# Designing a minibinder for a YbjN domain-containing protein

The target is a YbjN domain-containing protein from Desulfovibrionaceae.

Target sequence: MTIEQIFQLLQAEGYLPRLDDDGDIVFKAQGRHVFASAQEDDPDFMRFFLDLYIDAGETSKAALLQAANHAQRKLKCVKSMLLRSDEDGFLIRLSVELFTDMATLSRCATRCIDILCTATHSVQKSITNDEQD

Starting binder: GKVTLEELLERLEKDGYAAIETEDGEIYLVYFRKDKLHVAGADGIPVITDDIEKRLKELLKDSKAKKFLQ

Here is the predicted structure of the unmutated complex.
């Protein structure tokens, strides 16, 4: 699939996609900015992803990686990558990666986006204290 | 401390989407897209319906919804 095919598919599904400066698709879903990308030399592959920035005061690196591992164990097709770790905080990428075609993606795009949103909630709740006990 | 139907309807009217956590720690996404209610659990398999109130009542009863997620 090309980036243009994915873009048109997301429009047909009722999202409002645009291209960012890197040539990736960005759109809003359930209050989050979600990205979609294709790989020109592997036309069967695509991904949905987003990045979370988490302040160092909110969690430890170990707790963040454990939360990410838990999300990956619970959800289909989820991949997590710690992209940066420094004294100020953490940048983690959550993605749903798949081999697909137009017909399959037309049936499953919203499901993939929902899985990504669920993965994001799972990580955030695992590192956030619940003050309402 | 449970999510009520009235609270969920208010959140959906305000934002168009909600995420809830159940007593068992499961996450459900609830949102409108193309004027239909979507309800999705961990597998992302949606229940898409026009019968909003019935589906929301079933979700809250079956899932033991504990709180909203941000």
């Amino acid at each position: 699939m090309t980036i243009e095919q994915i873009f048109q598919l997301l429009q047909a599904e009722g999202y409002l996609p645009r291209l960012d400066d890197d040539g990736d698709i960005v759109f809003k879903a359930q209050g989050r900015h979600v990205f979609a990308s294709a790989q020109e030399d592997d036309p069967d592959f695509m991904r949905f992803f987003l990045d979370l920035y988490i302040d160092a005061g909110e969690t430890s690196k170990a707790a963040l990686l454990q939360a990410a591992n838990h999300a990956q164990r619970k959800l289909k097709c989820v991949k997590s990558m710690l992209l940066r770790s420094d004294e100020d905080g953490f940048l983690i990428r959550l993605s749903v990666e798949l081999f697909t075609d137009m017909a399959t993606l037309s049936r499953c795009a919203t499901r993939c986006i929902d899985i990504l949103c669920t993965a994001t909630h799972s990580v955030q709740k695992s590192i956030t204290n619940d003050e309402q006990d | 401390g449970k999510v009520t139907l009235e609270e969920l309807l208010e959140r959906l009217e305000k934002d168009g989407y909600a995420a809830i956590e159940t007593e068992d720690g499961e996450i459900y996404l609830v949102y409108f897209r193309k004027d239909k209610l979507h309800v999705a659990g961990a597998d992302g398999i949606p229940v898409i319906t026009d019968d909003i109130e019935k589906r929301l009542k079933e979700l809250l009863k079956d899932s033991k919804a504990k709180k909203f997620l941000q």

Every structure and binding effect described here comes from prediction, not measurement.

## The binder's strands

Should we avoid changing glycine 25 to asparagine and arginine 33 to tyrosine? The binder's Gly25 backbone hydrogen-bonds to target Lys125, while Arg33 salt-bridges target Glu13 and touches Tyr15 and Thr110. Yes, predicted binding drops. Tyr33 still meets Glu13 and Tyr15, but Asn25 loses the backbone bond, which may contribute. The starting design remains the incumbent, our best so far.

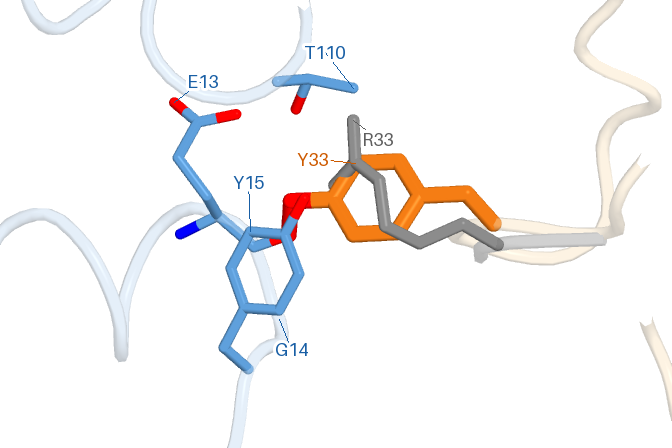
Arginine 33 to tyrosine near target Glu13, Tyr15 and Thr110, with the old side chain gray, the new orange and target residues blue. Here and below, any dashes link polar atoms that lie close in one sampled model; the text goes by what most predictions agree on, which may be fewer bonds.

Is binding lower or higher after glutamate 21 to aspartate and leucine 29 to asparagine? Glu21 salt-bridges target Lys125, and Leu29 rests against target Asp114. Lower, as modelled. Asp21 keeps the bridge and Asn29 hydrogen-bonds to target Thr118, but the binder's Gly25 bond is among the contacts lost. New polar bonds may not repay the removal of leucine's hydrophobic surface.

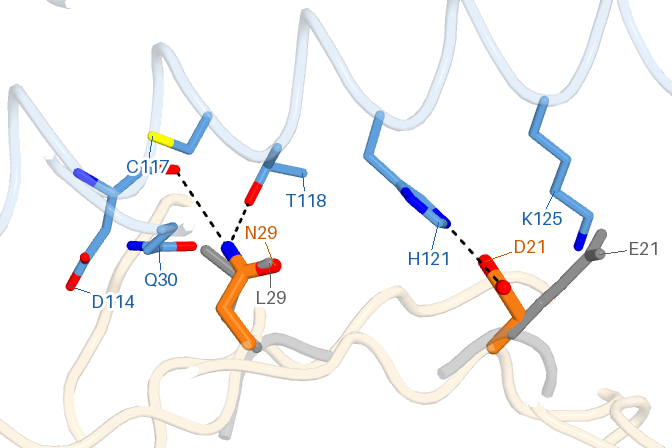
Leucine 29 to asparagine and glutamate 21 to aspartate, with target Asp114, Thr118, His121 and Lys125.

Is binding better after leucine 29 to asparagine and isoleucine 45 to asparagine, or not? The old residues lie against target Asp114 and Arg111, respectively. It is predicted to be worse. Asn29 hydrogen-bonds to the target's Thr118 and Asp114 backbone, and Asn45 to Arg111. Amides must shed water to make such bonds, which may cancel the gain.

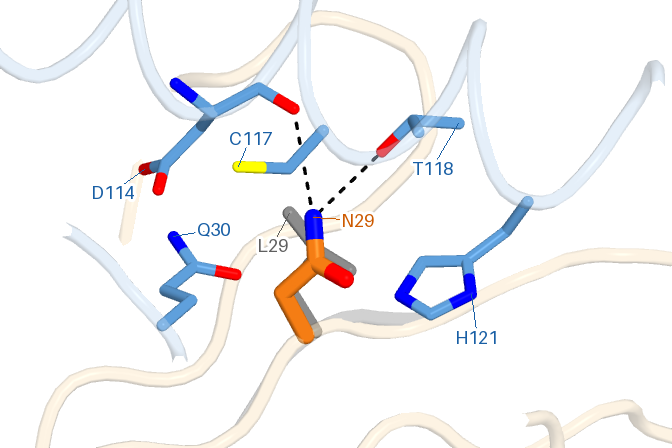
Leucine 29 to asparagine beside target Gln30, Asp114 and Thr118.

If we change tyrosine 17 to methionine and lysine 67 to glutamate, do we lose affinity? Tyr17 covers target Gln30 and Gly31, and Lys67 pairs with target Asp130. Yes, predicted affinity falls steeply. No reliable binding arrangement emerges. Losing a flat ring and placing acid opposite acid are both plausible causes.

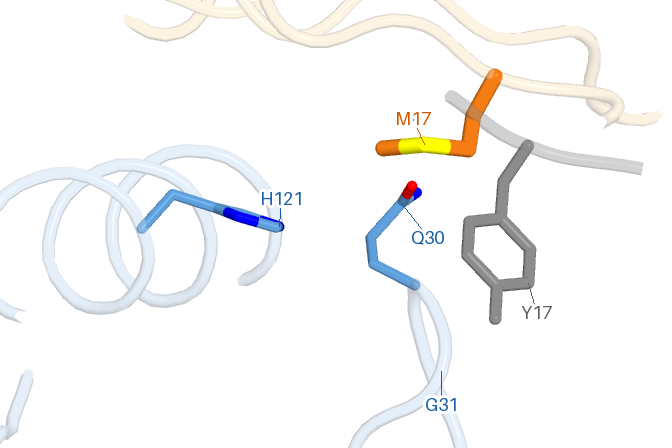
Tyrosine 17 to methionine near target Gln30, Gly31 and His121.

What is your verdict on tyrosine 17 to threonine with glutamate 26 to tyrosine: help, hindrance or neither? Tyr17 lies on the target's Gln30–Gly31 loop, and Glu26 salt-bridges target Lys74. A large hindrance, by prediction. The mutant's placement is uncertain; threonine may be too short to cover that loop.

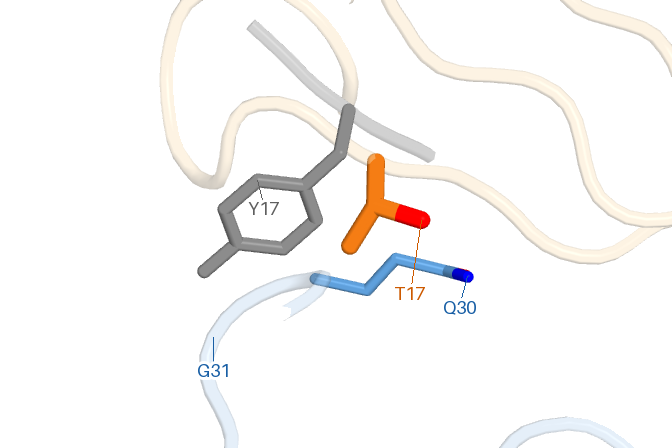
Tyrosine 17 to threonine beside target Gln30 and Gly31.

Should leucine 29 to histidine with glycine 44 to asparagine be avoided? Leu29 meets target Asp114, while Gly44 grazes target Arg111, Asp114 and Ile115. Yes, computed binding drops sharply. With no trustworthy complex to inspect, we can only suspect that polar, differently shaped side chains fit poorly against this target helix.

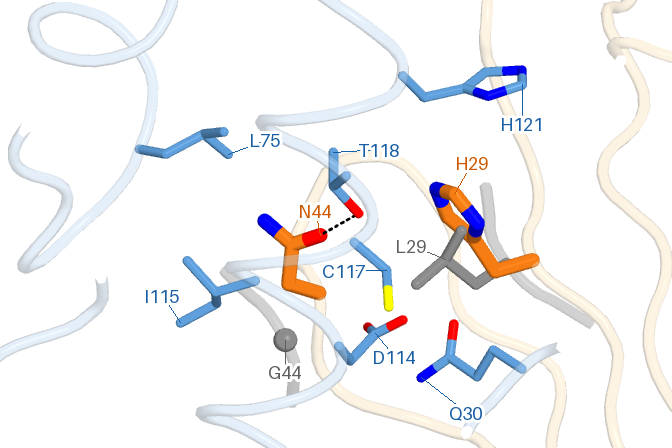
Leucine 29 to histidine and glycine 44 to asparagine, with target Asp114, Ile115 and Thr118.

Is binding lower or higher after leucine 29 to threonine and alanine 40 to tyrosine? Both old residues touch target Asp114. Much lower, the prediction says. The mutant finds no convincing fit, perhaps because threonine leaves a gap or tyrosine overfills alanine's space.

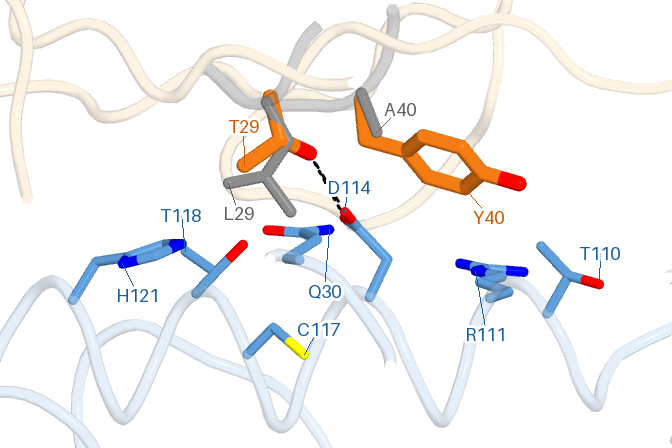
Leucine 29 to threonine and alanine 40 to tyrosine around target Thr110, Asp114 and Thr118.

Does binding improve after tyrosine 17 to phenylalanine and isoleucine 27 to serine, or not? Tyr17 contacts target Gln30 and Gly31; Ile27 nestles among target Thr118, His121, Ser122 and Lys125. It is modelled as far worse, with no dependable docking. Phenylalanine preserves the ring, so serine's loss of hydrophobic bulk is the likelier, though unproven, cause.

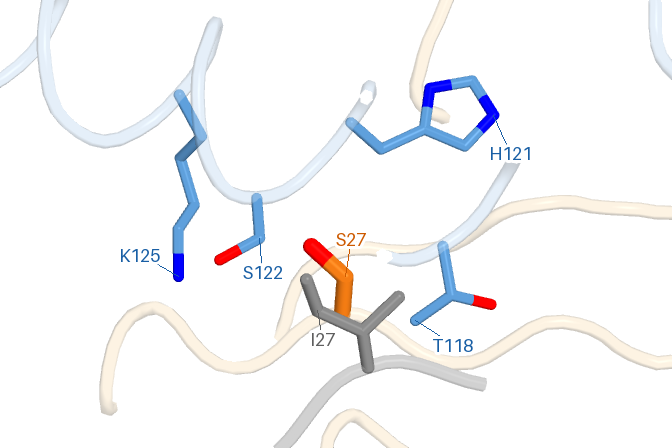
Isoleucine 27 to serine among target Thr118, His121, Ser122 and Lys125.

If we change isoleucine 27 to tyrosine and tyrosine 31 to tryptophan, do we lose affinity? Ile27 sits against the target helix around His121, while Tyr31 touches target Gln30 and hydrogen-bonds to Asp114. Yes, expected affinity plunges. The complex cannot be placed with confidence. Either larger side chain could crowd the surface, and tryptophan lacks tyrosine's hydroxyl.

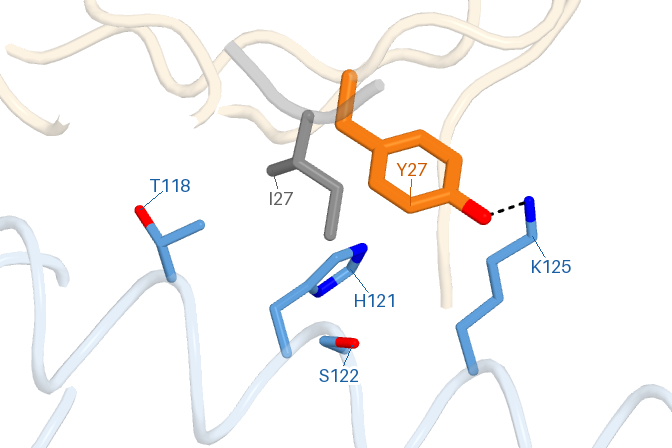
Isoleucine 27 to tyrosine against target Thr118, His121, Ser122 and Lys125.

## The loop at 43 and the second strand

Would you call aspartate 43 to glutamine a help, a hindrance or neither? Asp43 salt-bridges target Lys76, and its backbone hydrogen-bonds to target Arg111. A predicted help, and this mutant becomes the incumbent. Gln43 keeps the Arg111 bond, hydrogen-bonds to the target backbone at Lys74 and Lys76, and packs against Leu75 and Lys76. An amide can donate hydrogen bonds as well as accept them, which probably suits this loop. The gain comes even though the binder's Glu26 loses its salt bridge, Ile45 leaves target Arg111 and Ile27 leaves target Lys125.

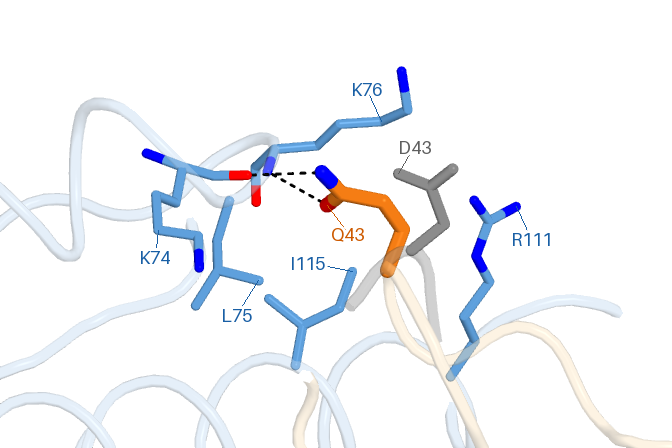
Aspartate 43 to glutamine with target Lys74, Leu75, Lys76 and Arg111.

Should we avoid arginine 33 to glutamate with alanine 40 to leucine? Arg33 pairs with target Glu13, and Ala40 touches target Asp114. Yes, predicted binding collapses. No credible arrangement remains: Glu33 may repel Glu13, or Leu40 may be too bulky.

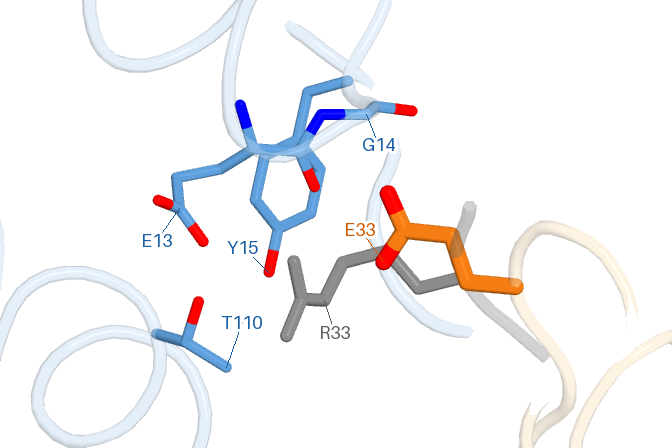
Arginine 33 to glutamate, laid onto the earlier design's pose, near target Glu13, Tyr15 and Thr110.

Is binding lower or higher after tyrosine 31 to lysine and glutamine 43 to methionine? Tyr31 hydrogen-bonds to target Asp114, and Gln43 to the target's Lys74–Lys76 backbone. Far lower, as computed, and the binder's position is unresolved. Methionine cannot reproduce the amide's bonds, and lysine may be a poor replacement for the ring despite its attraction to Asp114.

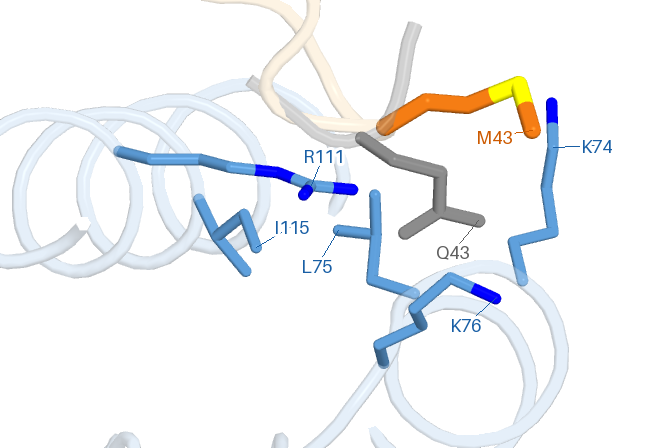
Glutamine 43 to methionine, laid onto the earlier design's pose, beside target Lys74, Leu75 and Lys76.

Is binding better after arginine 33 to isoleucine and glutamine 43 to asparagine, or not? Arg33 contacts target Glu13, Tyr15 and Thr110, while Gln43 holds the Lys74–Lys76 loop. Better, by prediction, and the incumbent takes both substitutions. Asn43 preserves glutamine's contacts; Ile33 packs against target Glu13, Gly14 and Tyr15. The salt bridge there appears dispensable, though we cannot tell which substitution brings the gain.

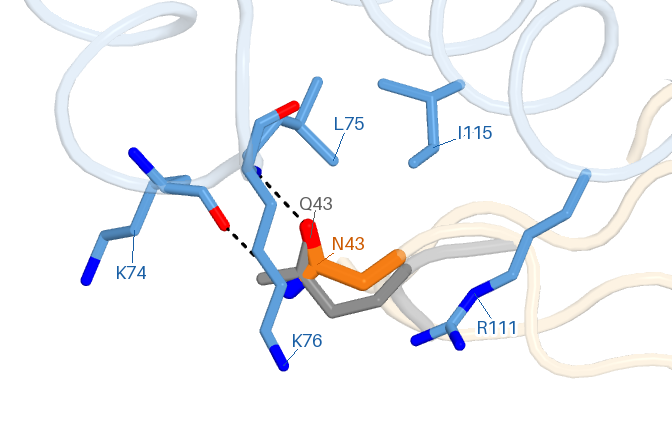
Glutamine 43 to asparagine with target Lys74, Leu75, Lys76 and Arg111.

## The periphery and the strands

If we change aspartate 51 to glutamate and leucine 59 to phenylalanine, do we lose affinity? Neither old residue steadily touches the target. Yes, predicted affinity falls a long way. The replacements also stay clear, and the binder's His38 even gains a hydrogen bond to target Asp114. The contacts do not explain the loss.

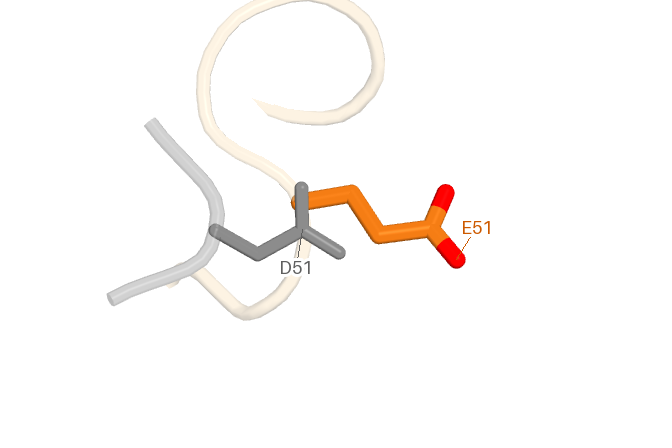
Aspartate 51 to glutamate, with no target residue close enough to draw.

What about aspartate 51 to glutamate alone: help, hindrance or neither? Asp51 sits in a loop without steady target contact. A hindrance in the prediction, though a smaller one. Glu51 remains out of contact; the binder's His38 meets target Thr110 and Asp114, while Tyr31 leaves target Gln30. The effect seems indirect, and the comparison suggests that Phe59 adds a penalty of its own.

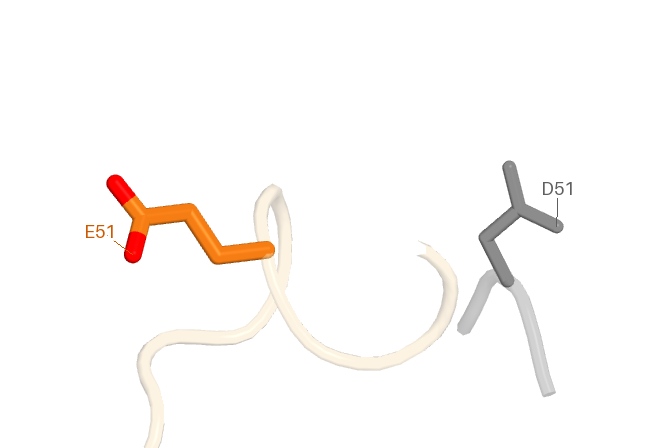
Aspartate 51 to glutamate, with the old binder laid onto the new pose and no target residue nearby.

Should isoleucine 33 to leucine with glutamine 70 to lysine be avoided? Ile33 lies against target Glu13, Gly14 and Tyr15, and Gln70 only brushes target Arg32. No, the pair boosts predicted binding and gives a new incumbent. Leu33 keeps the same partners, while Lys70 skims target Arg32 and His121. Leucine's branching may fit better, but the contacts do not settle the cause.

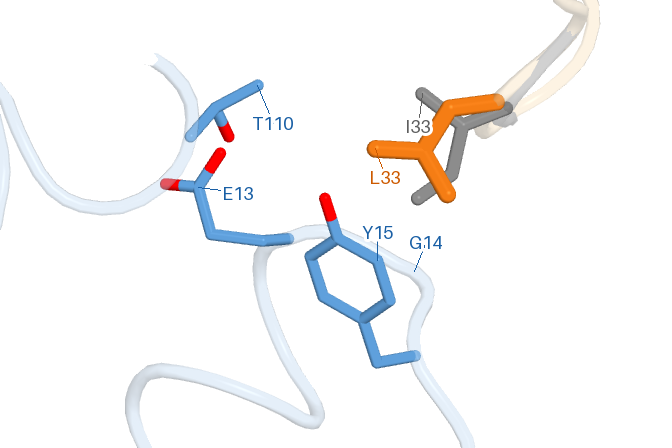
Isoleucine 33 to leucine beside target Glu13, Gly14 and Tyr15.

Is binding lower or higher after alanine 19 to lysine and isoleucine 27 to threonine? Ala19 touches target His121, and Ile27 meets target Thr118, His121 and Ser122. Much lower, as modelled, with no reliable complex. Threonine offers less hydrophobic surface, and Lys19 may crowd His121 or repel target Lys125.

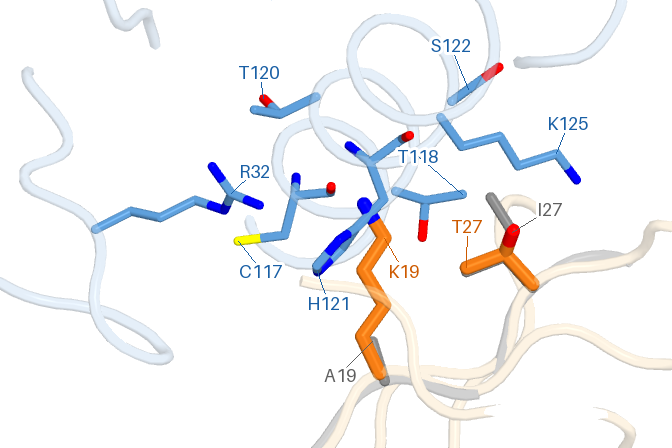
Isoleucine 27 to threonine and alanine 19 to lysine, laid onto the earlier design's pose, near target Thr118, His121 and Lys125.

Does binding improve after leucine 33 to isoleucine and leucine 59 to phenylalanine, or not? Leu33 covers target Glu13 through Tyr15; Leu59 has no steady target partner. It is predicted to be far worse. Ile33 loses Glu13, and Phe59 stays off the interface. Both Phe59 mutants fare very poorly, suggesting that the ring disturbs the binder's own packing.

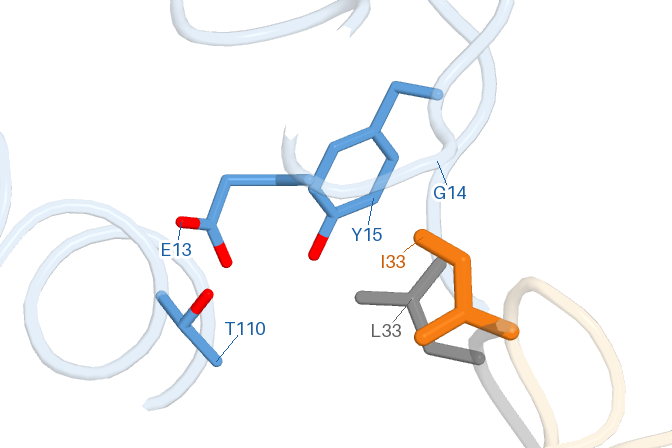
Leucine 33 to isoleucine near target Glu13, Gly14 and Tyr15.

If we change glutamate 23 to serine and aspartate 51 to glutamate, do we lose affinity? Both are loop residues without lasting target contact. Yes, computed affinity falls. Neither replacement engages the target, but the binder's Leu29 leaves target Gln30 and Lys34 leaves target Glu13, again suggesting an indirect effect.

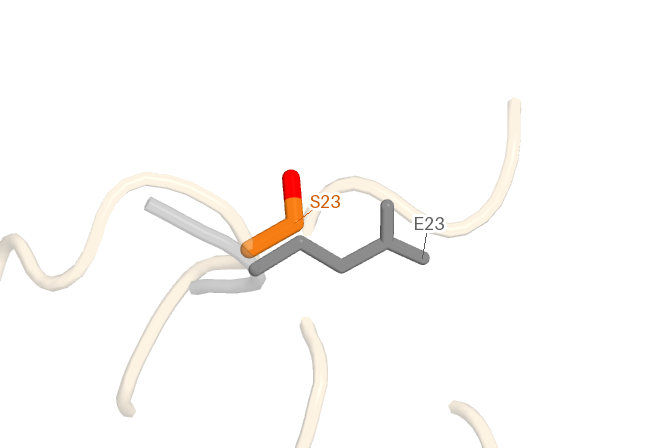
Glutamate 23 to serine, with no target residue close enough to draw.

## The whole interface

The best design carries arginine 33 to leucine, aspartate 43 to asparagine and glutamine 70 to lysine. It is predicted to bind far better than the starting design, with a confidently modelled interface.

Final binder: GKVTLEELLERLEKDGYAAIETEDGEIYLVYFLKDKLHVAGANGIPVITDDIEKRLKELLKDSKAKKFLK

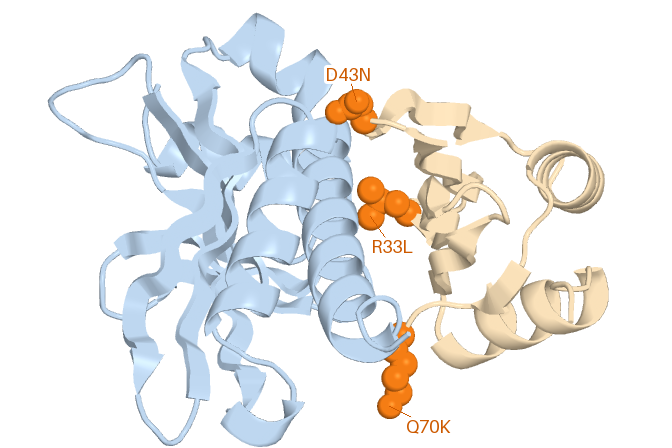
The final complex, with the target pale blue, the binder pale orange and side chains that differ from the start as orange spheres.

What does this target want? The predictions favor a neutral amide at binder position 43 to hydrogen-bond to the target's Lys74–Lys76 backbone, the only gain isolated by a single substitution. They also favor an aliphatic residue at 33 against target Glu13 through Tyr15, with leucine in the best design.

Along the target helix from Asp114 to Lys125, they favor keeping the binder's hydrophobic Ile27 and Leu29, small Ala19 and Ala40, Gly25's backbone bond and Tyr31's bond to Asp114. The binder's Tyr17 supplies a ring over target Gln30 and Gly31. These preferences rest on paired substitutions, so each is tentative.

The predictions discourage polar replacements at binder positions 27 and 29, extra bulk at 19, 27 and 40, and an acid at 33. Away from the interface, they favor leaving the binder's Asp51 and Leu59 as they are.